Side-chain swaps in a nanobody against a PTS EIIA protein

The target is a PTS EIIA type-2 domain-containing protein from Lactobacillaceae, and the sequence shown may be a single domain of it. The site considered here spans helices, strands and loops, and mixes hydrophobic side chains with polar and charged ones.

Target sequence: MITSCRQEDALTELERAVTQQHVIDKPIDQLVDDIKKREQLGSTEIYPGIMMPHINEPYVNQTTVVVTRFTQQAKLLGHSGIRAAIFVLTNGATDALAEFMHLLVDPRPFEYLLDRHHTNADVKNYFIKGGEN

The binder is a 122-residue nanobody, which starts as: QVQLQESGGGLVQPGGSLTLSCAASGYTFEKYSMGWFRQAPGKENEGVAAINGGSVAITYADSVKGRFTISRDNAKDTVYLRMNSLKPEDTAIYYCASMVIFDIYNQDADYWGQGTQVTVSS

This is the structural model for those sequences.
Amino acid sequence: MITSCRQEDALTELERAVTQQHVIDKPIDQLVDDIKKREQLGSTEIYPGIMMPHINEPYVNQTTVVVTRFTQQAKLLGHSGIRAAIFVLTNGATDALAEFMHLLVDPRPFEYLLDRHHTNADVKNYFIKGGEN
Amino acid sequence: QVQLQESGGGLVQPGGSLTLSCAASGYTFEKYSMGWFRQAPGKENEGVAAINGGSVAITYADSVKGRFTISRDNAKDTVYLRMNSLKPEDTAIYYCASMVIFDIYNQDADYWGQGTQVTVSS
Repeated sequence: MITSCRQEDALTELERAVTQQHVIDKPIDQLVDDIKKREQLGSTEIYPGIMMPHINEPYVNQTTVVVTRFTQQAKLLGHSGIRAAIFVLTNGATDALAEFMHLLVDPRPFEYLLDRHHTNADVKNYFIKGGEN
Repeated sequence: QVQLQESGGGLVQPGGSLTLSCAASGYTFEKYSMGWFRQAPGKENEGVAAINGGSVAITYADSVKGRFTISRDNAKDTVYLRMNSLKPEDTAIYYCASMVIFDIYNQDADYWGQGTQVTVSS
């Protein structure tokens, strides 16, 4: 599982993480299109102001999570008022993905993510520690 | 081994109510998302409602919003679907599913129940 946290353009951060780690076997435009297609079916908002855009496709080489925070509320994938995005890329269910998703069983991880007093490093460590048991 | 067992289906008149239950065993229930799906005669399986492990995220299909309520009781390893204002169009076999990724539009759930029939007719 690969985790990144940024307060920048969320799709740009996703593209950078995916390219640097060779996460997919398809052009980056295919990933972006698939994320958009999924969002057109219905919102991936998982908590007020937090989206979890995701795909499950054979072209994903390893399960990857990219967390991005905005400095101000923004539009993302046609939705306004968004404060953060949790991108989940996978080619199937794995124990690592299940452990990550288990962090989200109560509101504290979302509230930690949204608290601007936490640095990007603080947020990354929070999620990595939760997955390490 | 993981087991999901639905109950609570039956015959009900239009406008009536039913509550479906799904008892889970064989895994750490409270950490997984759960969903309800349905398949009407001659139609594709469709997502109805989903709820994550902590009841922090809940999603409904547009066709059931305002009429159906999903909930879970992690102490009893059970997820529920309360169905109000039932219509003939709600007639289907209803399936409980366990999901790692919380999404009613993704029918690749990890585990499925056997289904319970709900029939809405006069």

All structures and binding effects described here are computed and would need testing by experiment. Residues are numbered sequentially along each chain, not by an antibody scheme. Every swap is in the binder, and each mutant is compared with the parent sequence, meaning the best design so far.

In the starting model, CDR1 residues K31 and Y32 rest on target H102 and A98, respectively. CDR2 meets target L104, D106 and P107, while CDR3 stretches from target A93, L97 and A98 across H54 to R38 and L41.

The predicted effect of Y32S+D103E on binding is unfavorable. In the parent sequence, Y32 lies against target A98, and D103 makes a salt bridge with target R38 and a hydrogen bond to target H54. Serine removes a ring, and glutamate holds the same charge one carbon farther out. Either could spoil the fit, but the mutant cannot be placed reliably, so its contacts are unknown.

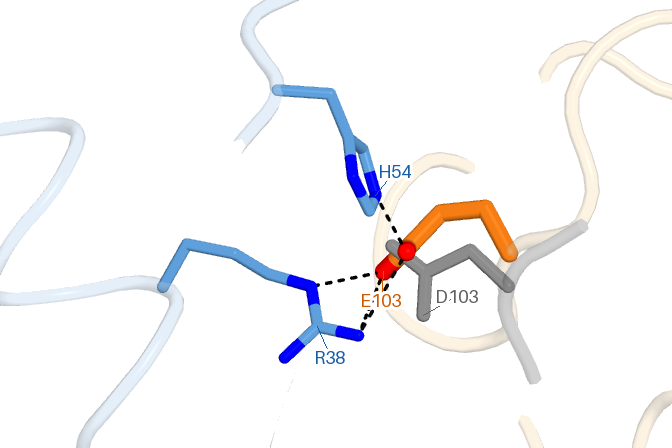
D103E beside target R38 and H54, with the old side chain in gray, the new one in orange and target residues in blue. These views use one predicted model apiece and draw its polar contacts as dashes; the discussion ignores those that don't recur across predictions.

With K31S+N52W+G54M, the binder is predicted to underperform the parent sequence. The swaps shorten the side chain lying on target H102, remove the amide that hydrogen bonds to the backbone of target L104, and enlarge a glycine near target V105. Crowding around CDR2 is plausible, although there is no dependable model to show it.

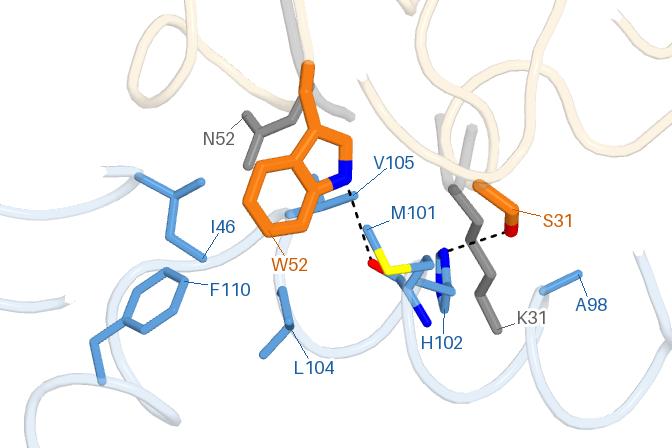
N52W and K31S, with target residues including M101, H102, L104 and V105.

N52W+V56F+I101N sharply lowers predicted affinity. Besides losing the N52 amide, this mutant enlarges the valine beside target D106 and P107, and puts a polar group where I101 presses against target H54 and L97. Burying an unpaired amide is generally costly, but with three swaps and an uncertain pose, no single cause can be assigned.

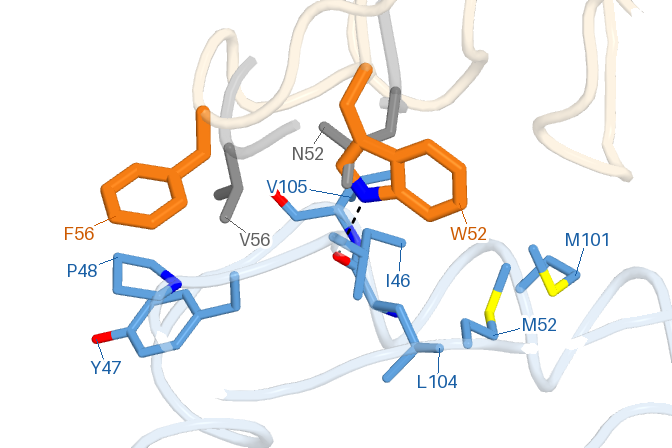
V56F and N52W, with target residues including I46, Y47, L104 and V105.

After N52V+G54F+Y105Q, the binder is expected to lose affinity relative to the parent sequence. Y105 ordinarily lies along target R38 and L41 and hydrogen bonds to the latter's backbone. Glutamine offers less flat surface, valine cannot reproduce an asparagine's side-chain hydrogen bonding, and phenylalanine needs much more room than glycine. These remain possible explanations, since the mutant's position on the target is unresolved.

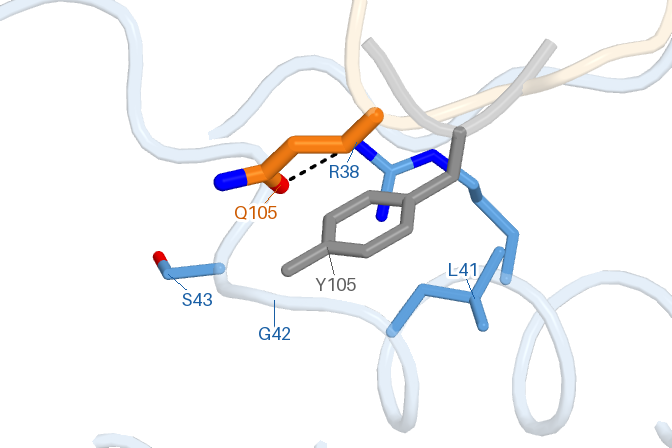
Y105Q beside target R38, L41, G42 and S43.

The computed interface of E30L+K31L is likely worse than that of the parent sequence. E30 only grazes target V105, whereas K31 leans on target H102. Two leucines strip the charges from this part of CDR1 and may disturb the histidine contact, though the model is too uncertain to say.

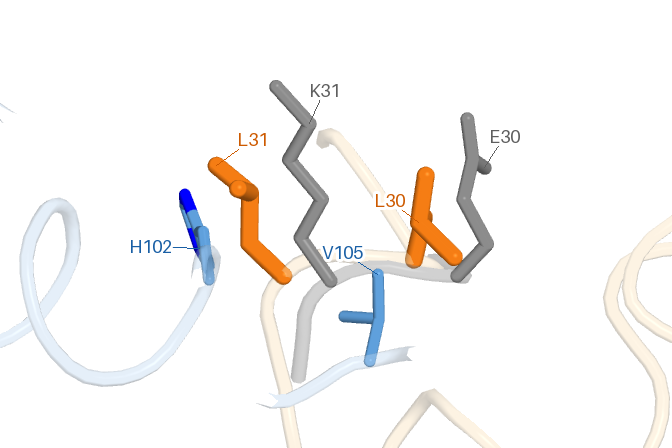
K31L and E30L laid onto the earlier design's pose, near target H102 and V105.

For E30W+F102P, the predicted effect on binding is strongly favorable. Direct contacts explain little: W30 grazes target V105 as glutamate does, and P102 just brushes target I46 and M101, where phenylalanine has no stable contact. The clearer change is in proline's neighbors, as binder V100 and I101 both gain packing against target M101, and I101 also reaches target M52. Proline restricts the backbone and may shape CDR3 to seat these residues, although its effect cannot be separated from tryptophan's. This mutant becomes the parent sequence.

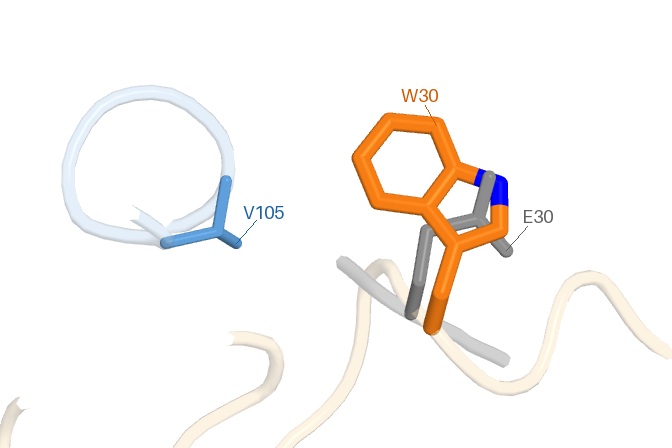
E30W beside target V105.

A binder carrying W30R+V56I is predicted to perform much like the parent sequence. Arginine, like tryptophan, only skims target V105, and I56 meets the same target residues that valine now does: Y47, D106, P107 and F110. Unless the swaps offset each other, position 30 seems not to require tryptophan, which points tentatively to P102 as the source of the preceding gain. Neither swap is kept.

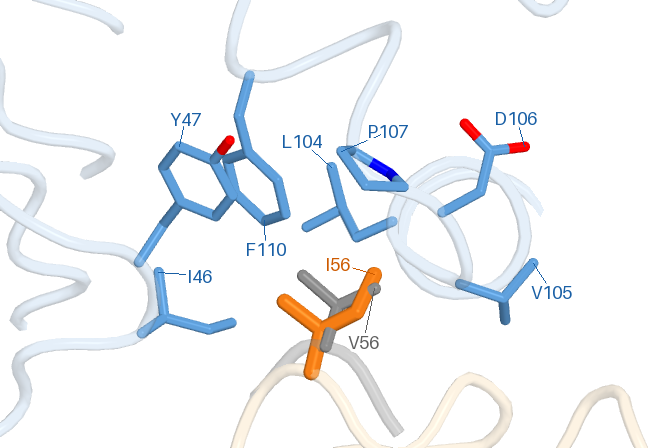
V56I, with target residues including Y47, D106, P107 and F110.

K31H+I101F+D103L greatly reduces modelled affinity. H31 stays on target H102, and F101 retains isoleucine's partners while adding target V88. L103 touches target I46 but can form neither the salt bridge to target R38 nor the hydrogen bond to target H54. Binder D108 takes over both interactions, and Y105 loses its hydrogen bond to target L41. This suggests that the arginine and histidine favor a nearby carboxylate, and that supplying it from elsewhere in the loop may be a poor substitute.

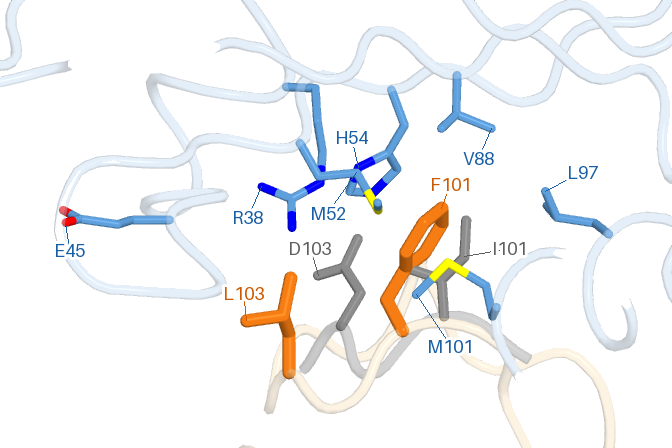
I101F and D103L, with target residues including R38, M52, H54 and V88.

After V56F+V100I+D108E, the binder is expected to show a large gain in affinity. F56 keeps valine's partners and adds target V105, its ring suiting a patch lined by target Y47, P107 and F110. I100 extends its packing from target L97 and M101 to A93 and A98, and the longer E108 hydrogen bonds to target N56, which aspartate hardly reaches. Binder I101 also picks up target L97, while Y105 leaves target G42. Each swap plausibly contributes, and all three pass into the parent sequence.

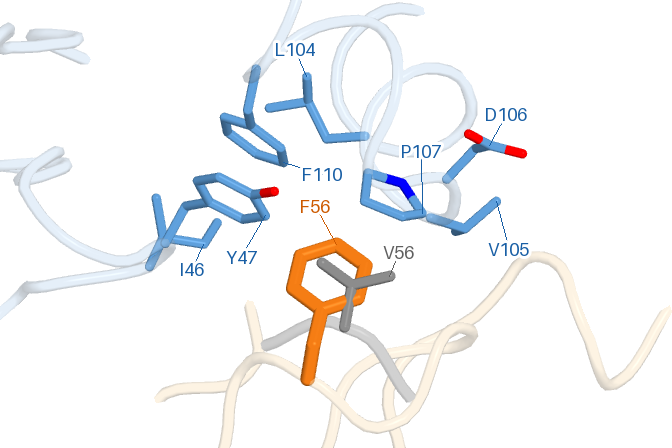
V56F, with target residues including Y47, V105, P107 and F110.

The modelled interface of F56M+A57G+Y105W is likely far worse than that of the new parent sequence. M56 holds only target Y47 out of the patch that phenylalanine covers, and G57 gives up alanine's contact with target I46. CDR1 contacts rearrange too, with W30 replacing K31 and Y32 on target H102. W105 keeps target R38 and L41 and adds G42, so the thinner packing at positions 56 and 57 is the more apparent cost.

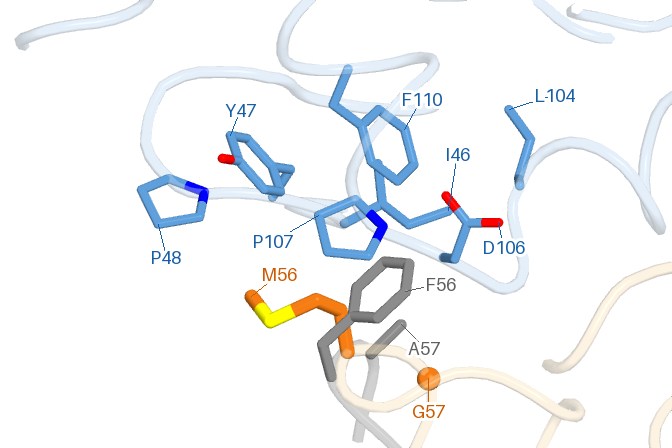
F56M and A57G, with target residues including I46, Y47, P107 and F110.

The computed effect of D103Y+Y105D+E108S is strongly unfavorable. The swaps remove the carboxylate paired with target R38 and H54, the ring lying on target R38 and L41, and the glutamate bonded to target N56. No trustworthy pose emerges, but an aspartate at binder position 105 apparently cannot make up for these changes.

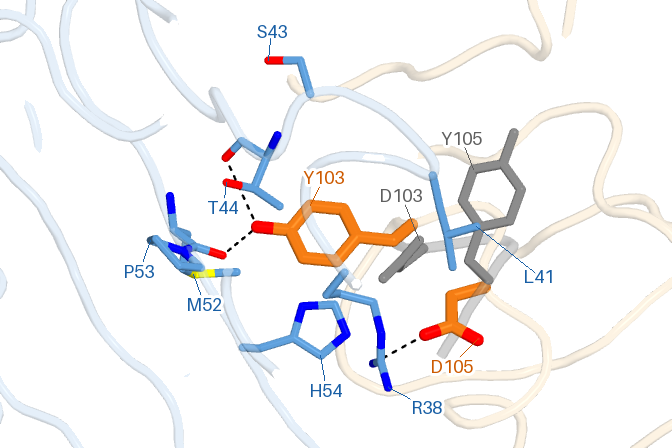
D103Y and Y105D, with target residues including R38, L41 and H54.

With Y32W+I100V+I101A, the binder is predicted to fall far short of the parent sequence. W32 preserves tyrosine's current contact with target H102. V100, however, keeps only target M101, losing A93, L97 and A98, and A101 merely brushes target M52 and M101 where isoleucine sits against H54, L97 and M101. Shrinking both side chains probably leaves this hydrophobic surface poorly filled.

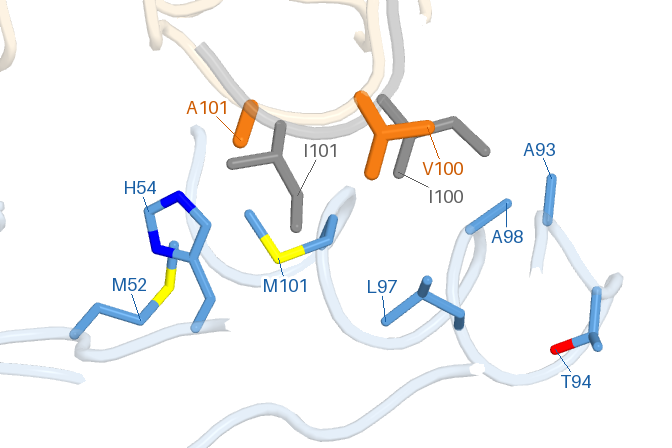
I100V and I101A, with target residues including H54, A93, L97, A98 and M101.

G53Y+E108G lowers predicted affinity by a wide margin. Y53 settles on target H102, whereas glycine only skims target V105. Binder K31 and Y32 move off that histidine toward target A98 and A93, and W30 loses the packing it now has on target V105, so the new ring may be displacing CDR1. G108 still hydrogen bonds to target N56 through its backbone, though glycine could also loosen CDR3.

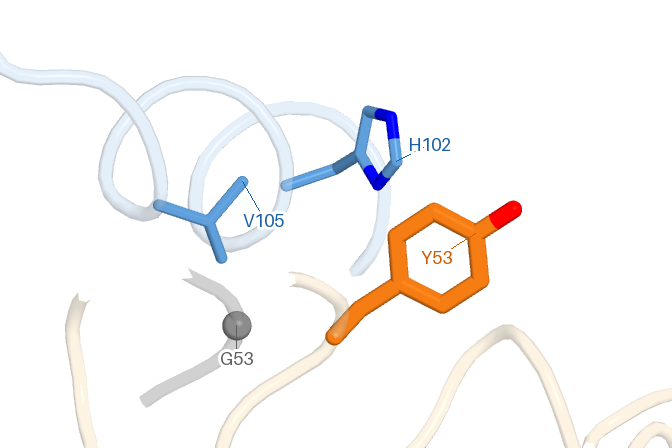
G53Y beside target H102 and V105.

After G54A+I101V+D110E, a large loss of affinity is expected, and the contacts do not explain it. V101 retains target H54, L97 and M101, while A54 and E110, like their predecessors, scarcely reach target V105 and A93, respectively. Valine may fill the space less completely, or CDR2 may need a backbone conformation that favors glycine.

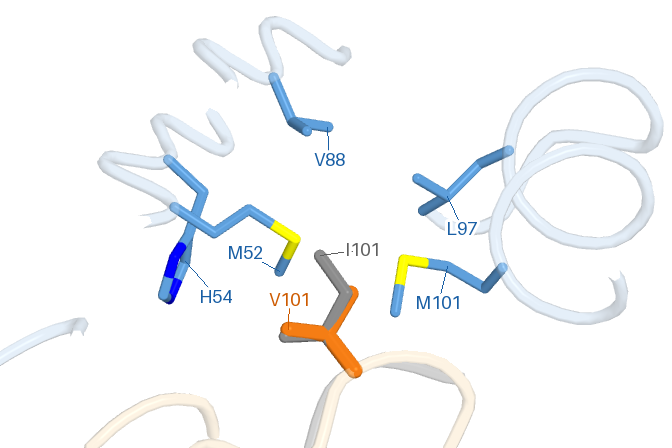
I101V among target M52, H54, V88, L97 and M101.

The predicted interface of F56V+E108D is likely worse than that of the parent sequence. These swaps restore two earlier residues while leaving I100 in place. V56 loses target V105, and D108 no longer bonds to target N56, although Y105 regains target G42. The comparison supports F56 and E108 as a pair without dividing the credit. Because the decline is more moderate than the earlier gain, I100 may also help.

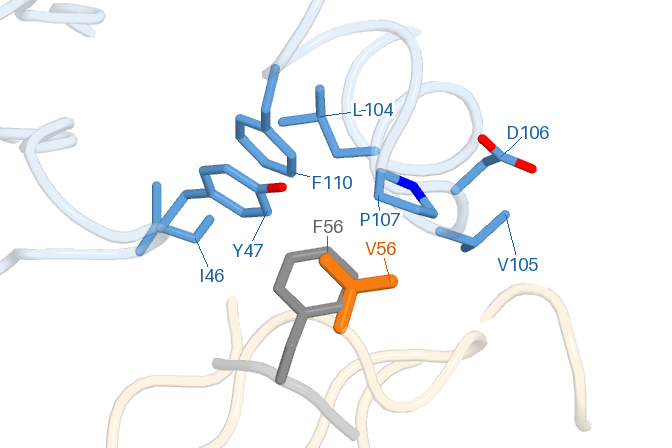
F56V, with target residues including Y47, V105, P107 and F110.

For I101T+E108S+D110F, the modelled effect on binding is strongly unfavorable. T101 touches target M52 and H54 but loses L97 and M101, and S108 trades the hydrogen bond to target N56 for contact with H54. F110 spreads over target N56, T90, G92, A93 and L97, where aspartate only grazes A93. The whole binder shifts, and D103 loses its hydrogen bond to target H54. The added surface apparently does not repay the disturbance to existing interactions.

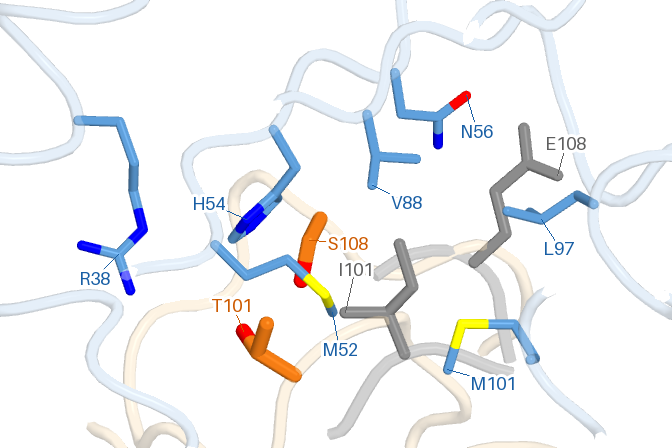
I101T and E108S, with target residues including M52, H54, N56, L97 and M101.

The best design overall carries E30W+V56F+V100I+F102P+D108E. It is predicted to bind far better than the starting nanobody, and its interface is modelled with confidence.

Final sequence: QVQLQESGGGLVQPGGSLTLSCAASGYTFWKYSMGWFRQAPGKENEGVAAINGGSFAITYADSVKGRFTISRDNAKDTVYLRMNSLKPEDTAIYYCASMIIPDIYNQEADYWGQGTQVTVSS

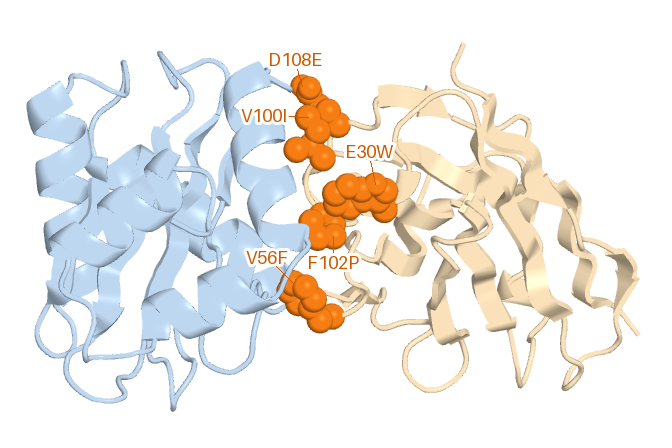
The final complex, with the target in pale blue, the binder in pale orange and side chains that differ from the start as orange spheres.

Against this target, the predictions favor a CDR3 with a hydrophobic center and precisely placed acids. Isoleucines at binder positions 100 and 101 cover the surface around target L97 and M101, possibly seated by proline at binder position 102. Aspartate at 103 pairs with target R38 and H54, tyrosine at 105 lies on target R38 and L41, and glutamate at 108 has the length to reach target N56. In CDR2, the predictions favor phenylalanine at 56 for the patch around target Y47 and F110, with alanine at 57 against target I46. In CDR1, K31 and Y32 rest on target H102, while position 30 appears more tolerant.

The predictions disfavor mutants that replace binder I101 with a smaller, polar or aromatic residue, alter D103, or enlarge the glycines at 53 and 54. Those swaps all come in combinations, so their individual costs are inferred. More broadly, the models favor extra packing that preserves the established contacts over bulk that displaces them.